A nanobody against a four helix bundle protein

A helical surface asks a binder to do two things at once: cover nonpolar side chains, and compensate the polar groups between them for the water they lose. Here the surface belongs to a four helix bundle protein from an Omnitrophica bacterium, where leucine, methionine and aromatic residues lie among lysines, arginines and exposed loop backbone. The binder is a nanobody. All structures and binding changes come from computer prediction, and none is measured at the bench.

Target sequence: MKVKDYKDLKIWQKGIEIADKIYTITDDFPKSELYGLTSQMRRAAVSVPSNIAEGFVRHYTKEYTQFLRLSLGSCAELETQLIISDKRKYVKNKKIEELIEDLNHEMRMLMSLVNSLSRDTSPESRGTNK

Starting nanobody: EVQLQASGGGLVQAGGSLRLSCAASGSDFTSEYMAWYRQSPGKERELVAKSFPFRSDYADSVKGRFTISNDAAKNTVDLQMNSLKPEDTAVYYCNALDMSDSVSSDDDADVWGQGTQVTVSS

Predicted structure:
């Protein structure tokens, strides 16, 4: 399928799906977390598809790659927050497992794309694609 | 599972043109990333061109002569090669990423096509 804009990207679509699930799951968090973990998790979750979209509309490969790295970082932050939520027993175990699996798939897609976009067009690359 | 098949190689005189095509089949072909590589005898495989949505990068040795494009409707990525030189002689390979759920985090997402020979005579 031809990609016409960032809404056609699988990484963006998965990011939106994850963010929606985070809003649903955090609706059940204690009110004491409203400006704590709830707010932080929602920000991290929204950042995933937001950074993908922002990187997509940039002109340069390095800019796109950098924003994808920001999305990957937000995924890692969100996974950490999910683990904390599980230890606090804010979330039913089955919902946590599904969301972590979704997040790991998102991170795999992001990581693969970043690695491929970072490959140097130079004849010799010493694995120092910084 | 994505499978790639490159075609369009052949023999051409210096200064001529060829168009390579890489057809994708299988589970989910995506134009989020595609690339062409080449390998000359006795040399390492080198990245020639890479394409991702609305952007393309080229090796310096082919910039201005080669153009990568994709046609998501046909599930192909093409490499238009103009002003060919004898040093462009190589086996050309296409590459894409498998973005499906079936690829585990430990697996290499890279998918490679069979090569197609390009020979440029002086």
């Amino acid at each position: 399928m031809k990609v016409k804009d960032y809404k056609d990207l699988k990484i963006w679509q998965k990011g939106i799906e994850i963010a929606d699930k985070i809003y649903t799951i955090t609706d059940d968090f204690p009110k004491s977390e409203l400006y704590g973990l709830t707010s932080q998790m929602r920000r991290a979750a929204v950042s995933v598809p937001s950074n993908i979209a922002e990187g997509f509309v940039r002109h340069y490969t390095k800019e796109y790659t950098q924003f994808l790295r920001l999305s990957l970082g937000s995924c890692a932050e969100l996974e950490t927050q999910l683990i904390i939520s599980d230890k606090r027993k804010y979330v039913k175990n089955k919902k946590i497992e599904e969301l972590i699996e979704d997040l790991n798939h998102e991170m795999r897609m992001l990581m693969s794309l970043v690695n491929s976009l970072s490959r140097d067009t130079s004849p010799e690359s010493r694995g120092t694609n910084k | 599972e994505v499978q790639l098949q490159a075609s369009g190689g052949g023999l051409v005189q210096a200064g001529g043109s060829l168009r390579l095509s890489c057809a994708a089949s299988g589970s989910d072909f995506t134009s989020e990333y595609m690339a062409w590589y080449r390998q000359s005898p006795g040399k390492e495989r080198e990245l020639v061109a890479k394409s991702f949505p609305f952007r393309s990068d080229y090796a310096d040795s082919v910039k201005g002569r080669f153009t990568i494009s994709n046609d998501a409707a046909k599930n192909t990525v093409d490499l238009q090669m103009n002003s060919l030189k004898p040093e462009d002689t190589a086996v050309y390979y296409c590459n894409a990423l498998d973005m499906s759920d079936s690829v585990s985090s430990d697996d290499d997402a890279d998918v490679w096509g069979q090569g197609t020979q390009v020979t440029v005579s002086s």

Residues are numbered sequentially along each chain, without an antibody numbering scheme. Every substitution is in the nanobody, and each mutant is built on and compared with the baseline, the best design up to that point.

Asp98 to Gln with Val103 to Trp, both in CDR3, gives a large predicted loss. Asp98 has no steady contact, while Val103 rests on target Arg108 and hydrogen bonds to it through its own backbone. Tryptophan may be too bulky there, but the mutant has no reliable pose to examine.

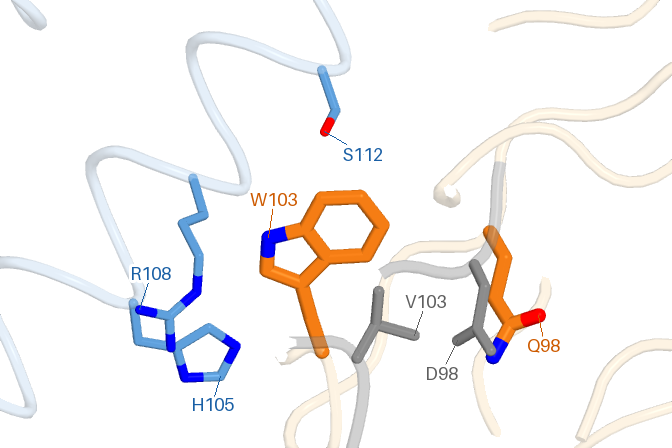
Val103 to Trp and Asp98 to Gln near target His105, Arg108 and Ser112, with old side chains gray, new ones orange and target residues blue. In every panel, a dashed line is a polar contact in that particular model; the description keeps to bonds found in a majority of the models.

In CDR2, Phe54 to Ile with Arg55 to Glu leaves predicted affinity about unchanged. Ile54 keeps target Phe56 and exchanges Lys4 for His59 and Tyr64. Arg55's hydrogen bonds to the target backbone at Gly55, Phe56 and Arg58 give way to one from Glu55 to Thr61. This patch seems to accept more than one arrangement, and the baseline stays.

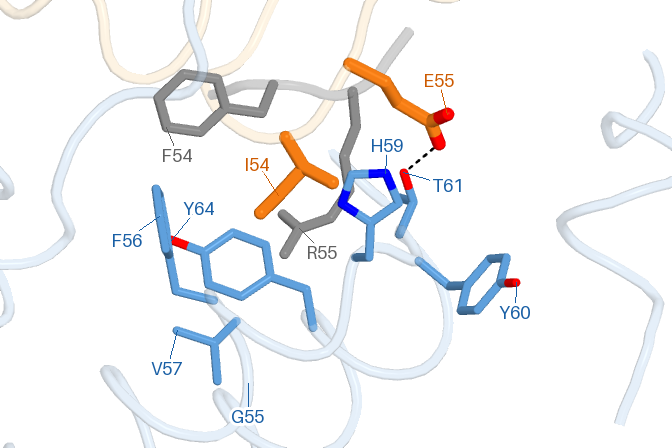
Arg55 to Glu and Phe54 to Ile beside target Phe56, His59, Thr61 and Tyr64.

The mutant combining Phe29 to Gln, Tyr33 to Leu, Asp57 to Thr and Ser100 to Thr is predicted to bind more weakly. In the baseline, Tyr33 of CDR1 covers target Leu113, Ser116 and Leu117, and Asp57 hydrogen bonds to target Thr61. Either could be missed, though the new pose is too uncertain to tell.

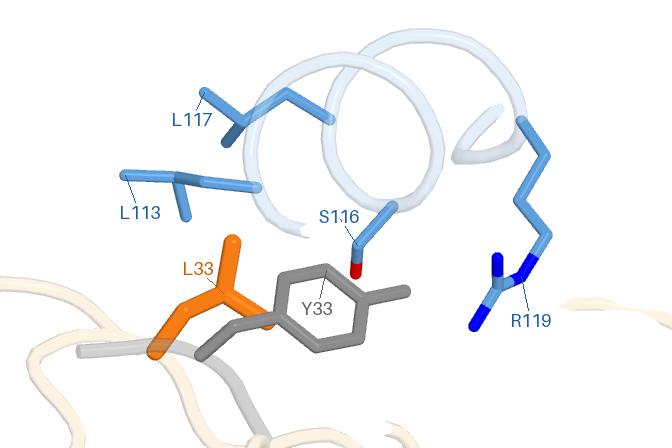
Tyr33 to Leu against target Leu113, Ser116 and Leu117.

Predicted affinity is lower for Tyr33 to Val, Phe52 to Tyr, Phe54 to Leu and Ser104 to Arg together. Three aromatic contacts change at once, including that of Phe52 with target Thr61, Tyr64 and Leu117, and the new arginine could be repelled by nearby target Arg108. Without a dependable pose, these remain conjectures.

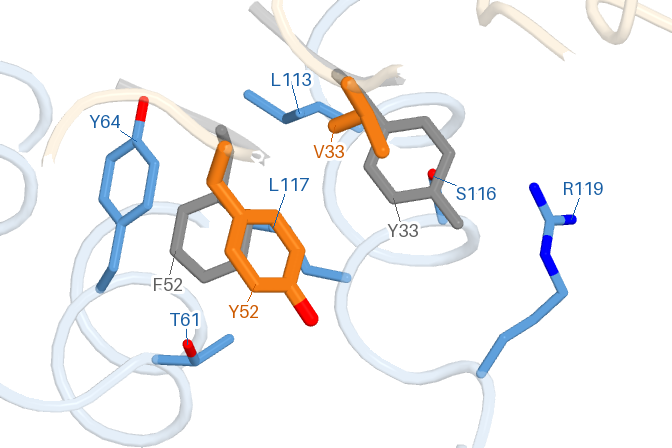
Tyr33 to Val and Phe52 to Tyr near target Tyr64, Leu113 and Leu117.

Phe52 to Pro, Pro53 to Glu, Ser100 to Ala and Ser105 to Thr bring a predicted loss. Pro53 lies against target Val3 and Phe56, nonpolar neighbors poorly suited to a carboxylate, and shifting the proline may reshape CDR2. The mutant cannot be placed with confidence.

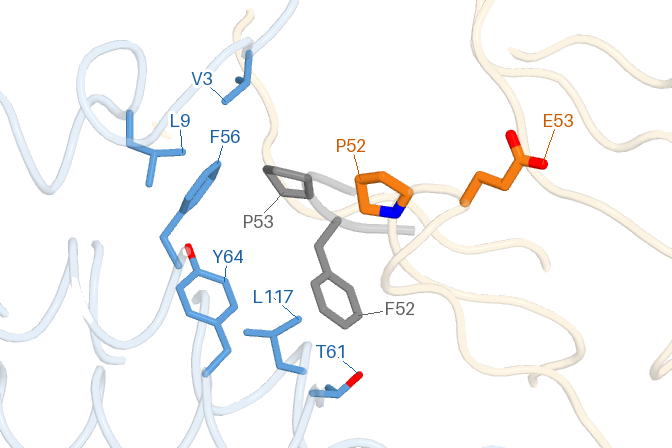
Phe52 to Pro and Pro53 to Glu, laid onto the baseline pose, near target Val3, Phe56 and Tyr64.

Met99 to Phe with Ala109 to Phe, both in CDR3, gives a large predicted gain. Met99 reaches only target Met109, whereas Phe99 also meets Lys10, Ile11, Ser112 and Leu113. Ala109 grazes the target, whereas Phe109 lies across its His105, Arg108, Met109 and Ser112. The rings probably bury nonpolar surface that was poorly covered. The credit is shared, and both enter the baseline.

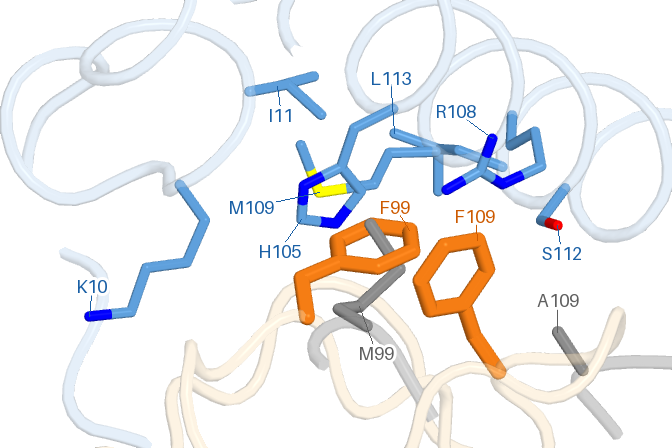
Met99 to Phe and Ala109 to Phe among target Lys10, Ile11, Arg108, Met109 and Leu113.

With Phe29 to Trp and Tyr33 to Asn in CDR1, predicted affinity is far lower. Phe29 has no steady contact, while Tyr33 covers target Ser116 and Leu117. A small amide is probably a poor cover for a leucine, although no credible pose emerges and the tryptophan may contribute.

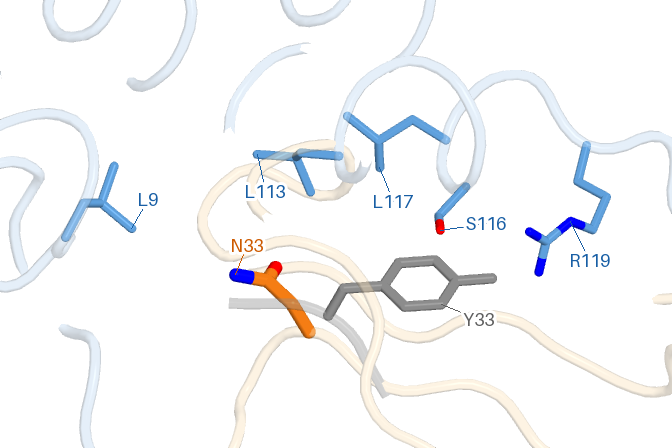
Tyr33 to Asn, laid onto the baseline pose, near target Leu113, Ser116 and Leu117.

Ser31 to Ile in CDR1 with Ser51 to Tyr in CDR2 is predicted to bind more tightly, and becomes the baseline. The contacts do not explain why. Ile31 only brushes target Met1 and Val3, position 51 has no steady partner before or after, and Tyr33 loses its hydrogen bond to the backbone of target Ser116.

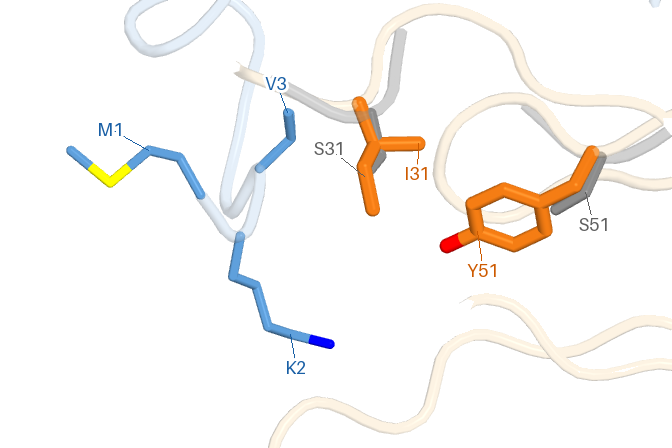
Ser31 to Ile and Ser51 to Tyr near target Met1, Lys2 and Val3.

Phe99 to Ile with Phe109 to Leu produces a predicted loss. Ile99 retains only target Lys10 and Met109, and Leu109 lets go of target His105 and Arg108. A new salt bridge from Asp101 to target Lys10 does not compensate, suggesting that greasiness alone cannot replace the reach of the rings.

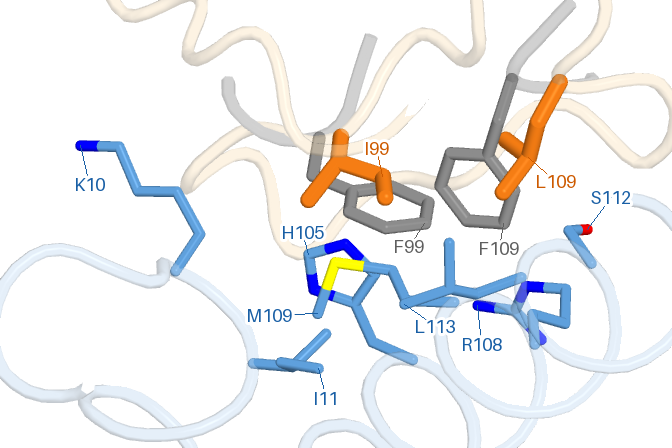
Phe99 to Ile and Phe109 to Leu among target Lys10, Ile11, His105, Arg108 and Met109.

Predicted affinity falls with Tyr33 to Leu and Tyr58 to Ile. Leu33 touches the same three target residues as the tyrosine, but position 58 in CDR2 loses its backbone hydrogen bond to target Thr121, and Lys50 slips off that threonine too. The cost could lie there or in the leucine's smaller surface.

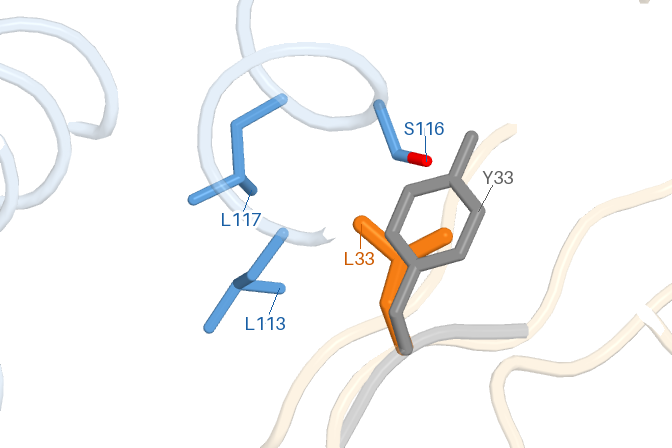
Tyr33 to Leu facing target Leu113, Ser116 and Leu117.

Ala59 to Tyr with Leu97 to Trp is predicted to bind far more weakly. Tyr59 adds a hydrogen bond to target Arg126, and Trp97 one to target Ser112. However, position 97 in CDR3 leaves target Leu113, and Asp28 loses its salt bridge to target Lys10. The added bulk may disturb the fit more than the new bonds repay.

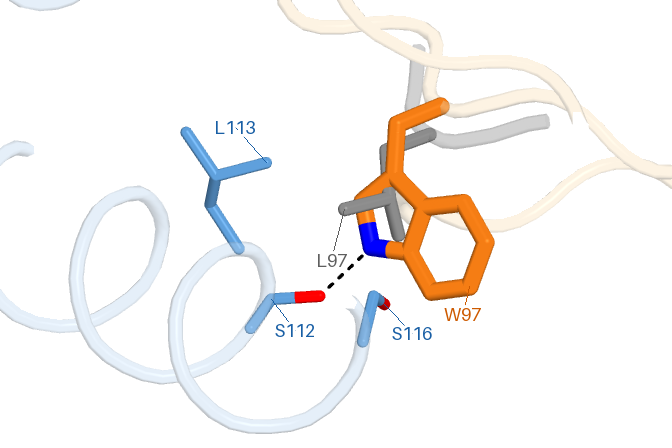
Leu97 to Trp beside target Ser112, Leu113 and Ser116.

Phe29 to Ser, Tyr51 back to Ser, Phe52 to Thr and Ser105 to Pro together yield a predicted gain, and all are carried forward. Thr52 keeps only target Tyr64, so a ring seems dispensable here. Pro105 gains a backbone hydrogen bond to target Arg108, perhaps by stiffening CDR3. Tyr33 recovers its bond to target Ser116, and Pro53 reaches target Met1. No single substitution can be credited.

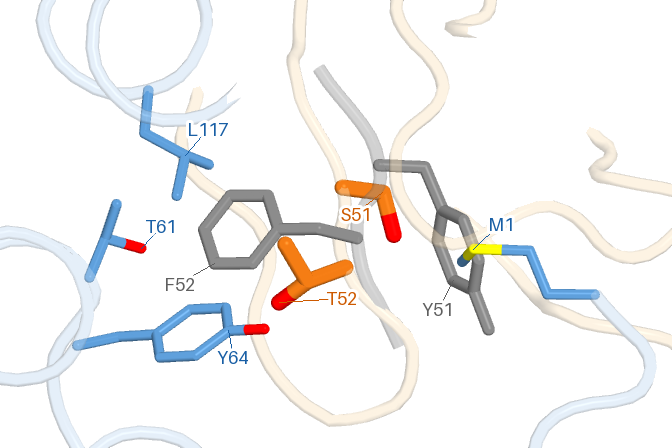
Phe52 to Thr and Tyr51 to Ser near target Met1, Thr61, Tyr64 and Leu117.

A predicted loss follows Asp28 to Thr, Phe54 to Ile, Phe99 to Leu and Asp106 to Gly. Thr28 cannot form the salt bridge to target Lys10, Ile54 gives up target Lys4, and Leu99 holds only target Met109. The pose shifts and Arg55 loses two bonds to the target backbone, so the damage is probably distributed.

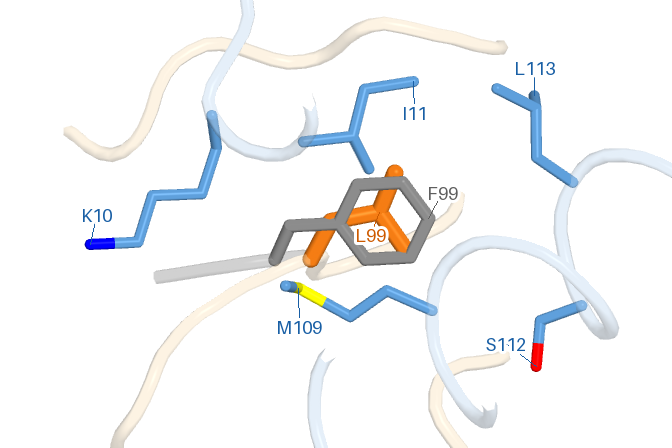
Phe99 to Leu near target Lys10, Ile11, Met109 and Leu113.

Ile31 to Gly, Ser51 to Ala, Ala59 to Tyr and Phe109 to Asp make predicted affinity much lower. Asp109 forms a salt bridge with target Arg108 and a hydrogen bond to Ser112, but abandons target Met109. Phe99 also loses target Lys10 and Ile11, and Gly31 loosens the contact with target Met1. An exposed ion pair, competing with water, may be a poor trade for nonpolar burial.

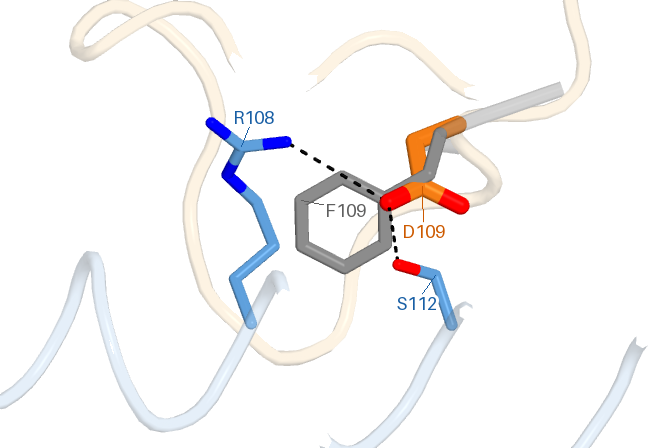
Phe109 to Asp beside target Arg108 and Ser112, with the baseline binder laid onto the new pose.

Combining Asp28 to Glu, Glu32 to Trp, Pro105 to Asp and Phe109 to Ser causes a large predicted loss. The baseline's two CDR1 carboxylates both sit by target Lys10, Asp28 forming a salt bridge and Glu32 bonding to its backbone. Altering both while removing the ring at 109 plausibly weakens two anchors, but the resulting pose is unreliable.

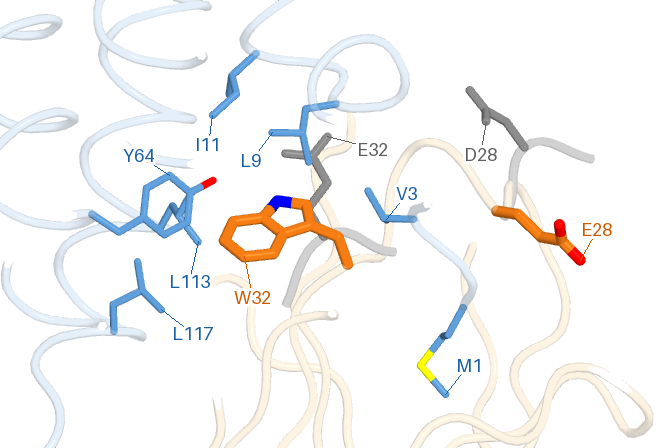
Glu32 to Trp and Asp28 to Glu near target Val3, Leu9 and Ile11.

Thr30 to Ser with Phe99 to Leu is predicted to bind much more weakly. Position 30 is peripheral in both forms. Leu99 keeps target Met109 and Leu113 but falls short of Lys10 and Ile11, and Glu32 loses its bond to the backbone of that lysine. The missing ring is the likelier cause, though it is not tested alone.

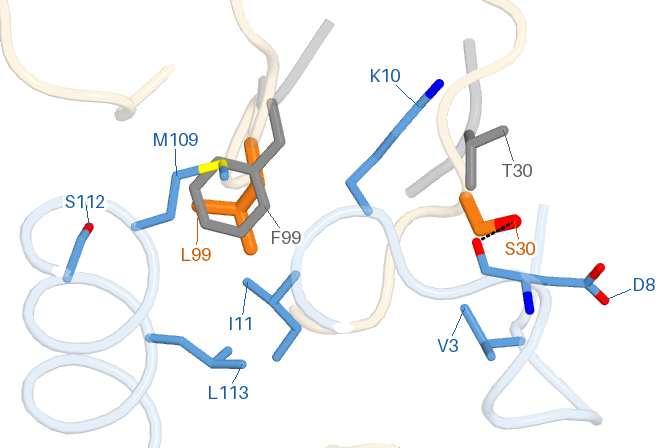
Phe99 to Leu and Thr30 to Ser near target Asp8, Lys10, Ile11 and Met109.

For Phe99 to Met with Phe109 to Leu, predicted affinity is lower. Both new side chains touch the same target residues as before, so the contacts offer no explanation. Flat, rigid rings may simply fit more closely and give up less freedom on binding.

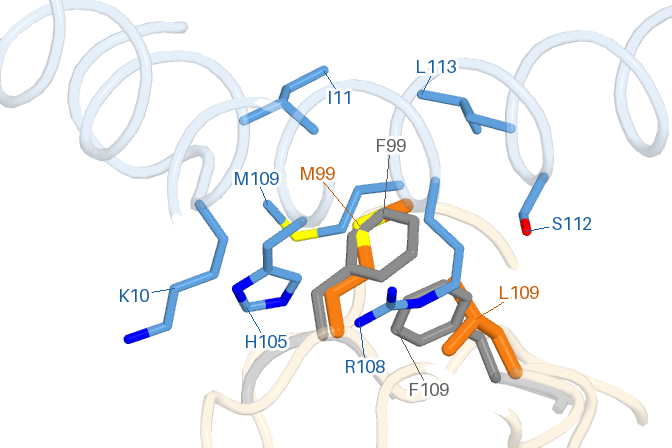
Phe99 to Met and Phe109 to Leu among target Ile11, Arg108, Met109 and Leu113.

The best design is therefore the baseline carrying Ser29, Ile31, Thr52, Phe99, Pro105 and Phe109. Its interface is modelled with confidence, and it is predicted to bind far more tightly than the starting nanobody.

Final nanobody: EVQLQASGGGLVQAGGSLRLSCAASGSDSTIEYMAWYRQSPGKERELVAKSTPFRSDYADSVKGRFTISNDAAKNTVDLQMNSLKPEDTAVYYCNALDFSDSVSPDDDFDVWGQGTQVTVSS

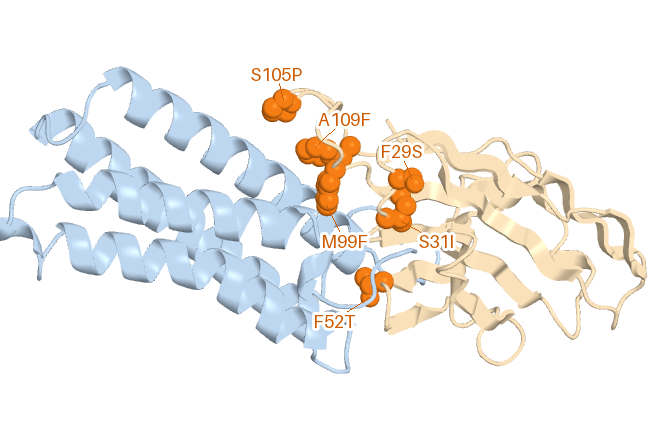
The final complex, with the target pale blue, the binder pale orange and side chains that differ from the start as orange spheres.

The predictions favor broad aromatic cover around target Met109 and Leu113. On the binder, that means phenylalanine at 99, reaching to target Lys10 and Ile11, and at 109, lying over target Arg108, with Tyr33 on target Leu113, Ser116 and Leu117. Every mutant replacing one of these three fares worse, though always with other substitutions present. Around this core, the favored design keeps Asp28 and Glu32 by target Lys10, Leu97 on target Leu113, and Pro53 on target Val3 and Phe56. Binder position 52 can be small, and 54 and 55 tolerate a joint change. The predictions discourage aliphatic or polar replacements for the three rings, extra bulk at 97 or 103, and polar bonds bought at the expense of nonpolar contact.